A histidine sat in the middle of the binding site on the lactose phosphotransferase system repressor from Actinomycetes, with side chains from both helices of a 66-residue minibinder gathered around it. Every structure and binding effect described here was computed, not measured.

Target sequence: MSATARRREIFHRILADGYIDAKTLSADLGVDASTIRRDLDVLAREGKVERTHGGARAVEGAGLEVPYALKKDVRREEKAAIAAVASAMVSDGDSVVLDSGSTTYEVAVALRHKASLTVLTNDLRIAKYVAAFPDVRLLVSGGELLGSVYTLVGDHAVRFLSDYSADWAFLGADAVHPTAGVTNTNTLEIPIKRAMIRSAEKTIVVTDHSKFGERALARVASLDEITSIVTDDDLDEEHRAPYGDRLVIAPKS

Starting binder: SKEEELERLADEYIYLLTEINEIRKMLREMDDGDDEERRRRLERELEEVRRRLMRVFRRIEEVLAQ

Structure prediction before any mutation:
């Protein structure tokens, strides 16, 4: 097993267990303790684990690098097309709430050239990206980090949004359905997504075609509570019809 | 497709890691004298979720190597 492959194995074992001592790793992997301690030091320098006296502890969120990269690249052309349509709605000087997600991240990318933009977000990846804009006012919700994602949630995040009135809110969706509306798998995100809807004059759901026709556990909003849904042109005609004028199609080319 | 499988695996990994963290939080908040049966049940559930996380991680590695 190469040193790189061994360190990946150690890292994911620590993520799964929360904490593992070097003696346990040495026994399990059949590698001497000094090699394990060097591996833990490398992982700690990379910010993946926190060293303890005899082992290492998981850094919350560090395990998201691989799944995030995988999700970012899925349907990238579709997400870019959606983002182009969404960003075209926004004028210089507007205020925009950006929900967490890979599609809303692409909306942030598409907004990078807008002048005098105000951005509010609960997503740390979006916040970091937007912080580099040359002409932006960035407001970050605060709150508590939702364990395995870069999303801030909780009562403080909800109260943050209640203090502002924005021109636009751009929300992602886990699923969109003609009768169930916009739904989400993780119930902890529901209060802040609803606060985003309440905080903005217009709410735009940005999501690719693969999310249509499904239902997730928790309702974020009925279709009547949102302004429009922007999706890519791979959504077939039959699935478009129930949404009427609410649906905006973003062509990939 | 490879992309669809990777997206499903990424979602499952995130879900399982979140579940592990929530179960750990529940266990940290429990008192020794309170509900021993509930503690044992959570510990068994935690172990099952850990094993699933490692299987998903290995599957992601396999798909990326294709």
């Amino acid at each position: 097993m190469s040193a790189t492959a061994r360190r990946r194995e150690i890292f994911h074992r620590i993520l799964a267990d929360g904490y593992i001592d070097a003696k346990t790793l040495s026994a399990d992997l059949g590698v001497d303790a000094s090699t394990i301690r060097r591996d833990l030091d490398v992982l700690a320098r990379e910010g993946k684990v926190e060293r303890t006296h005899g082992g290492a502890r998981a850094v919350e969120g560090a395990g998201l690098e691989v799944p995030y990269a995988l999700k970012k690249d899925v349907r990238r052309e579709e997400k870019a097309a959606i983002a182009a349509v969404a960003s075209a709605m926004v004028s210089d000087g507007d205020s925009v709430v950006l929900d967490s997600g890979s599609t809303t991240y692409e909306v942030a990318v598409a907004l990078r050239h807008k002048a005098s933009l105000t951005v509010l977000t609960n997503d740390l990846r979006i916040a970091k990206y937007v912080a580099a804009f040359p002409d932006v006012r960035l407001l970050v919700s605060g709150g508590e980090l939702l364990g395995s994602v870069y999303t801030l949630v909780g009562d403080h995040a909800v109260r943050f949004l209640s203090d502002y009135s924005a021109d636009w809110a751009f929300l992602g969706a886990d699923a969109v359905h003609p009768t169930a509306g916009v739904t989400n798998t993780n119930t902890l995100e529901i209060p802040i997504k609803r606060a985003m809807i309440r905080s903005a004059e217009k709410t735009i759901v940005v999501t690719d075609h693969s999310k249509f026709g499904e239902r997730a556990l928790a309702r974020v909003a009925s279709l009547d509570e949102i302004t429009s849904i922007v999706t890519d042109d791979d959504l077939d005609e039959e699935h478009r019809a129930p949404y009427g004028d609410r649906l905006v199609i973003a062509p990939k080319s | 497709s490879k992309e669809e499988e990777l997206e499903r695996l990424a979602d499952e990994y995130i879900y399982l890691l979140t579940e592990i963290n929530e179960i750990r939080k529940m266990l940290r908040e429990m008192d020794d004298g309170d509900d021993e049966e509930r503690r044992r049940r959570l510990e068994r559930e935690l172990e099952e979720v850990r094993r699933r996380l490692m299987r998903v991680f290995r599957r992601i590695e396999e798909v990326l190597a294709q």

That histidine, the target's H12, lay against binder residues Y13, M54 and F57. The binder's second helix ran along the target from R8 to D17, while its first helix also covered a patch formed by target P67, L70, K71, V74 and R75. Each mutant was made from the current lead, initially the starting binder, and compared with it.

## L53M

L53M likely made the binder neither tighter nor looser than the current lead. Leucine, on the second helix, rested against target A16. Methionine also reached target L15, and binder Y13 picked up target V66, but the added contacts brought no evident advantage, so leucine stayed.

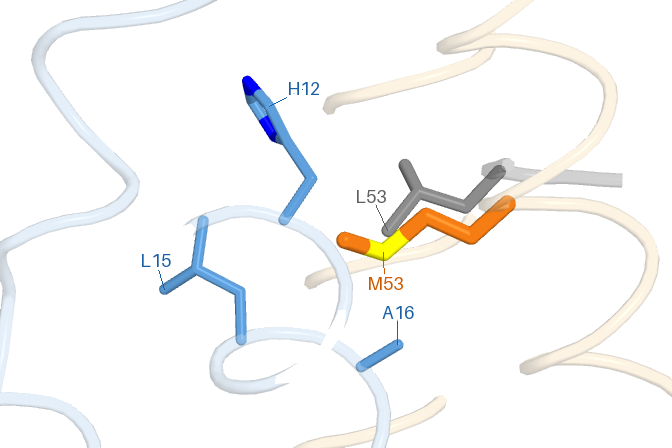
L53M beside target H12, L15 and A16, with the old side chain in gray, the new one in orange and target residues in blue. These views use one predicted model apiece and draw its polar contacts as dashes; the text follows the consensus of the predictions, so the two can differ.

## R24L

Put simply, R24L was predicted to make the binder stick less tightly. From the first helix, arginine had hydrogen-bonded to the backbone of target L15, A16 and D17, where a helix ends. A leucine side chain cannot donate such bonds, which may explain why the mutant could not be placed reliably on the target.

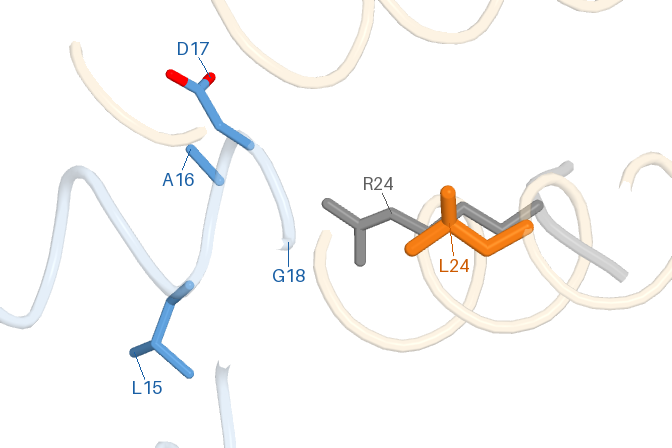
R24L near target L15, A16, D17 and G18.

## E61Q

The E61Q mutant was expected to bind more weakly than the current lead. Glutamate, late in the second helix, had formed a salt bridge with target R8, and with glutamine no convincing binding arrangement emerged. Because the two side chains are nearly the same size, the missing negative charge was the probable cause.

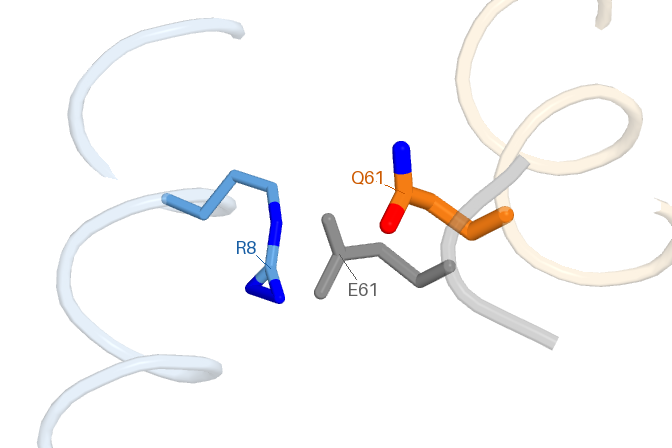
E61Q with target R8.

## E62R

In the E62R mutant, predicted recognition of the target was intact. Neither glutamate nor arginine made a lasting contact with the target from this second-helix position, which presumably let it tolerate a charge reversal right beside the sensitive E61. The mutation was not carried forward.

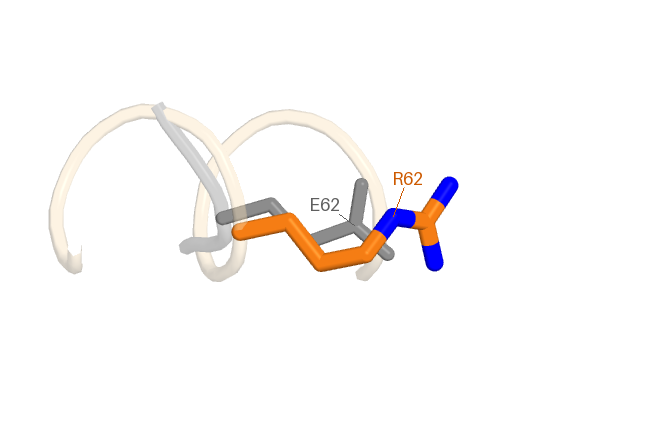
E62R, with no target residue near enough to be drawn.

## R50W

Incorporating R50W reduced the computed affinity. This second-helix arginine had lain against target A16 and D17, hydrogen-bonding to their backbone and pairing with the charge of D17. The tryptophan mutant had no dependable docked structure, plausibly because a rigid, neutral ring could not reproduce that combination of charge and hydrogen bonding.

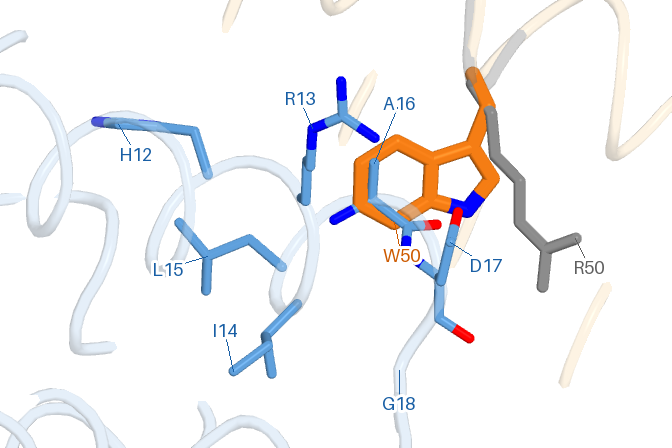
R50W laid onto the earlier design's pose, with target residues H12 through G18.

## I14E

Benchmarked against the current lead, the I14E mutant ranked higher for predicted binding. Isoleucine, on the first helix, had touched only target P67. Glutamate kept that contact, reached target V149, formed a salt bridge with target K71 and made a backbone hydrogen bond with target S148.

Elsewhere, binder K25 paired with target E144 and binder Y13 met target V66, while binder E7 left target V74. An acid apparently suited this partly polar patch better than a purely hydrophobic side chain. The mutant became the current lead.

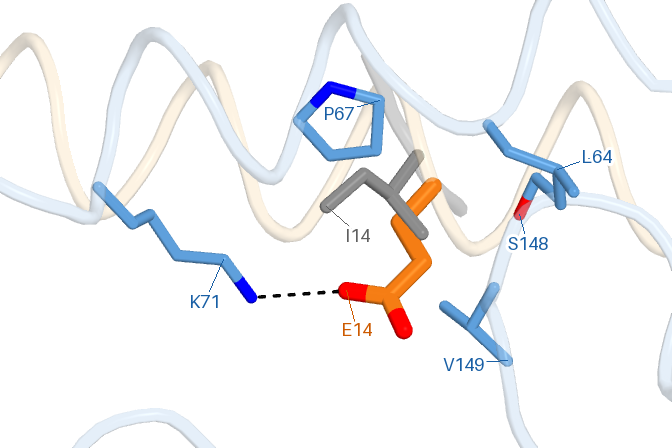
I14E among target L64, P67, K71, S148 and V149.

## K25I

K25I likely made for a looser binder than the current lead. The salt bridge between this first-helix lysine and target E144 disappeared, and isoleucine found no stable partner. Binder E7 regained target V74, but that seemed too little to replace the charge pair. Lysine was retained.

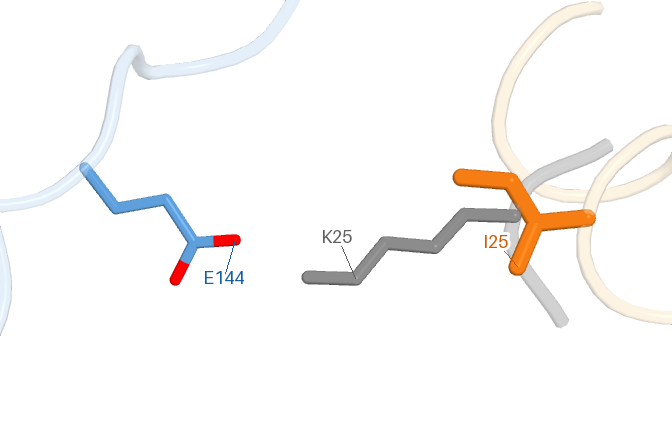
K25I with target E144.

## F57R

F57R made the modelled binder stick far less tightly. Phenylalanine, on the second helix, had nestled against target R8, E9 and H12, whereas the arginine mutant's position on the target was uncertain. Arginine probably sacrificed the aromatic packing, and may also have put an unwelcome positive charge beside target R8.

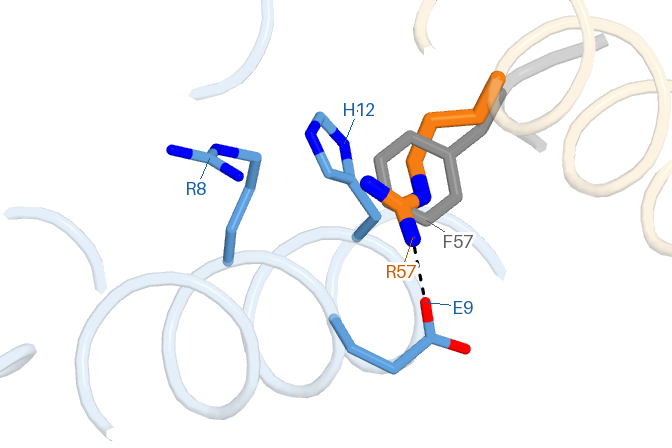
F57R against target R8, E9 and H12.

## R58Y

The R58Y mutant was predicted to show stronger binding than the current lead. Arginine, on the second helix, had formed a salt bridge with target E9, but it also sat near the positive charge of target R13. Tyrosine hydrogen-bonded to both and leaned against E9. It probably relieved the repulsion while preserving polar contact, a reminder to judge a salt bridge along with its neighbours. R58Y joined I14E in the current lead.

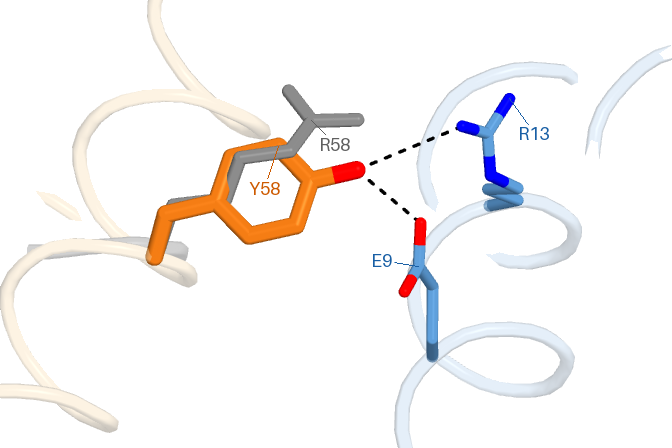
R58Y beside target E9 and R13.

## E7N

In the E7N mutant, computed recognition of the target was poorer. In the current lead, this first-helix glutamate lay against target K71 and V74 and formed salt bridges with target R75 and K211, although the acidic target D208 was close. The shorter, neutral asparagine only grazed K71, R75 and K211. Other contacts shifted in both directions, but the lost salt bridges offered the simplest explanation.

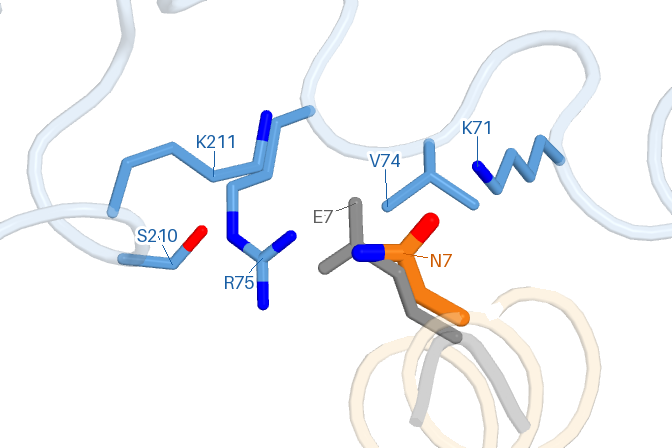
E7N among target K71, V74, R75, S210 and K211.

## L53G

Incorporating L53G sharply reduced predicted affinity. Leucine had covered target A16, and without it no trustworthy complex was obtained. Glycine has no side chain to fill that space and also tends to destabilize helices, so both the interface and the binder's second helix may have suffered.

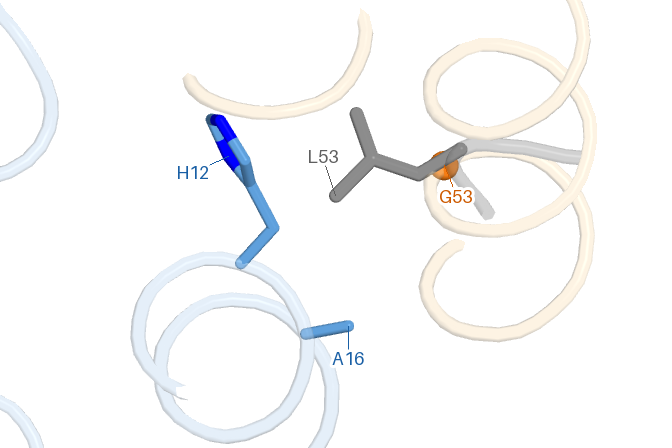
L53G near target H12 and A16.

## E14W

Set against the current lead, the E14W mutant ranked far lower for predicted binding. Tryptophan still touched target P67 but gave up glutamate's contacts with target K71, S148 and V149. Along the same helix, binder E3, T18 and K25 lost their polar links to target R75, S148 and E144, respectively. Losses so widely spread suggested that the bulky ring had shifted how the first helix sat.

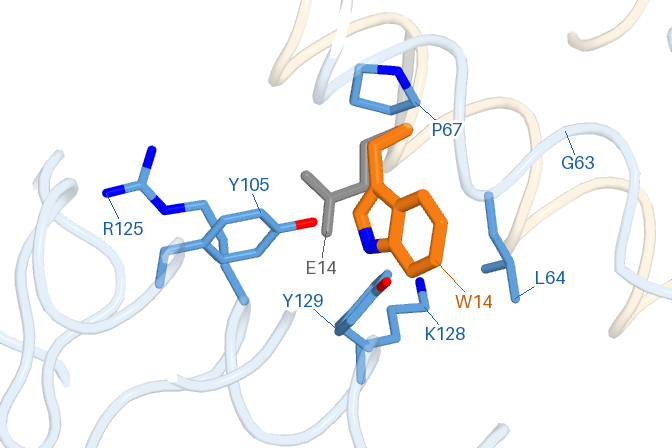
E14W, with the old binder laid onto the new pose, near target G63, L64, P67, Y105, R125, K128 and Y129.

## M54Q

M54Q likely made the binder much looser than the current lead. Methionine, on the second helix, had fitted against target H12 and R13, which glutamine merely brushed. Although similar in length, glutamine ends in a polar amide, apparently a poor substitute for a pliable hydrophobic tip. A new salt bridge from binder E3 to target R75 did not compensate.

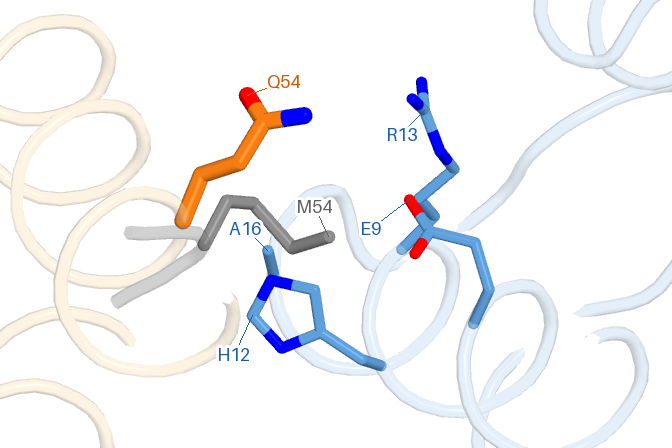
M54Q with target E9, H12, R13 and A16.

## A10I

In short, A10I was predicted to loosen the binder's hold. Both alanine and isoleucine contacted target P67, L70 and K71 from the first helix, so the local contacts did not explain the result. The larger side chain may have nudged the helix, since binder E3 rearranged its contacts and binder K25 parted from target E144.

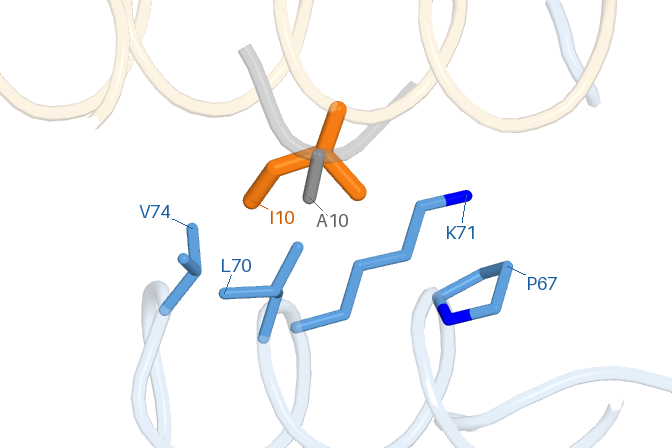
A10I facing target P67, L70, K71 and V74.

## L53F

The L53F mutant was expected to bind more strongly than the current lead. Where leucine had met only target A16, phenylalanine spanned H12, L15 and A16. Methionine had also reached L15 without benefit, albeit in an earlier lead, so the ring's fit against H12 was a plausible source of the gain.

Binder Y13 and M54 added contacts with target P67 and A16, respectively. The mutant came out ahead even though binder E14 lost its salt bridge to target K71, and the earlier hydrogen bonds from binder E14 and T18 to target S148 went too. L53F was carried forward.

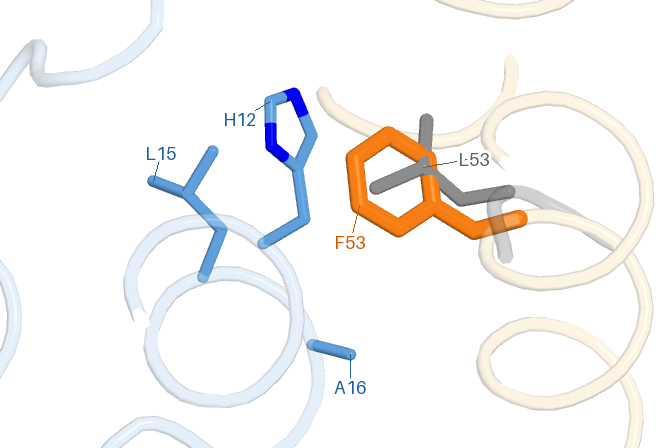
L53F beside target H12, L15 and A16.

## F57N

In the F57N mutant, modelled recognition of the target was far poorer. Asparagine touched and hydrogen-bonded to target H12 but lacked phenylalanine's reach to target R8 and E9, and binder F53 also lost contact with H12. Together with F57R, this suggested that polar contacts could not stand in for a broad hydrophobic ring here.

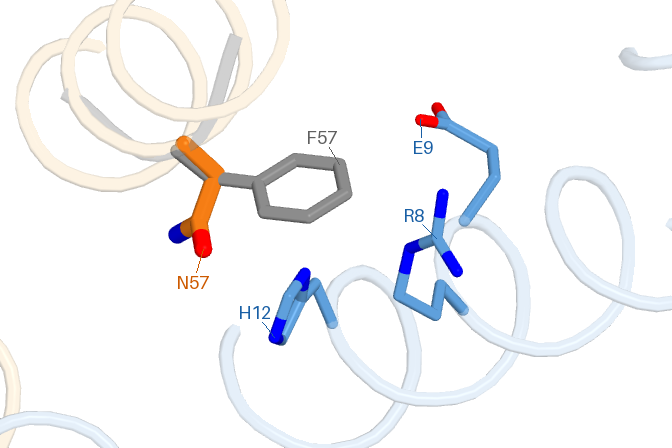
F57N with target R8, E9 and H12.

## The final lead and the target's preferences

The best design overall combined I14E, R58Y and L53F. It ranked far above the starting binder for predicted binding, and its interface was modelled with confidence.

Final binder: SKEEELERLADEYEYLLTEINEIRKMLREMDDGDDEERRRRLERELEEVRRRFMRVFYRIEEVLAQ

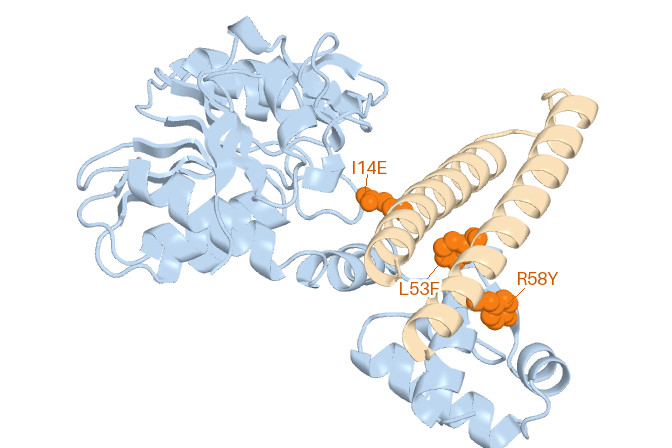
The whole final complex, with the target in pale blue, the binder in pale orange and the side chains changed by I14E, L53F and R58Y as orange spheres.

The predictions favored a hydrophobic, largely aromatic cluster around target H12, built from binder F53, M54 and F57, with Y13 alongside. Next to it, they preferred a neutral tyrosine to arginine at binder position 58, near the opposite charges of target E9 and R13.

Around that cluster, they favored charged side chains: binder R24 and R50 at the helix end formed by target A16 and D17, binder E61 opposite target R8, and binder E7 opposite target R75 and K211. On the first helix, a small alanine fared better than isoleucine at position 10, and glutamate fared best at 14, where it finally touched target P67 and hydrogen-bonded to target S148. Lysine was preferred at binder position 25, although its salt bridge was absent from the final interface.

The changes most disfavored in the binder were glycine at 53, polar replacements at 54 or 57, and a bulky ring at 14. Removing the charge at 7, 24, 25, 50 or 61 also lowered predicted binding, whereas position 62, which had no stable target partner, accepted either charge.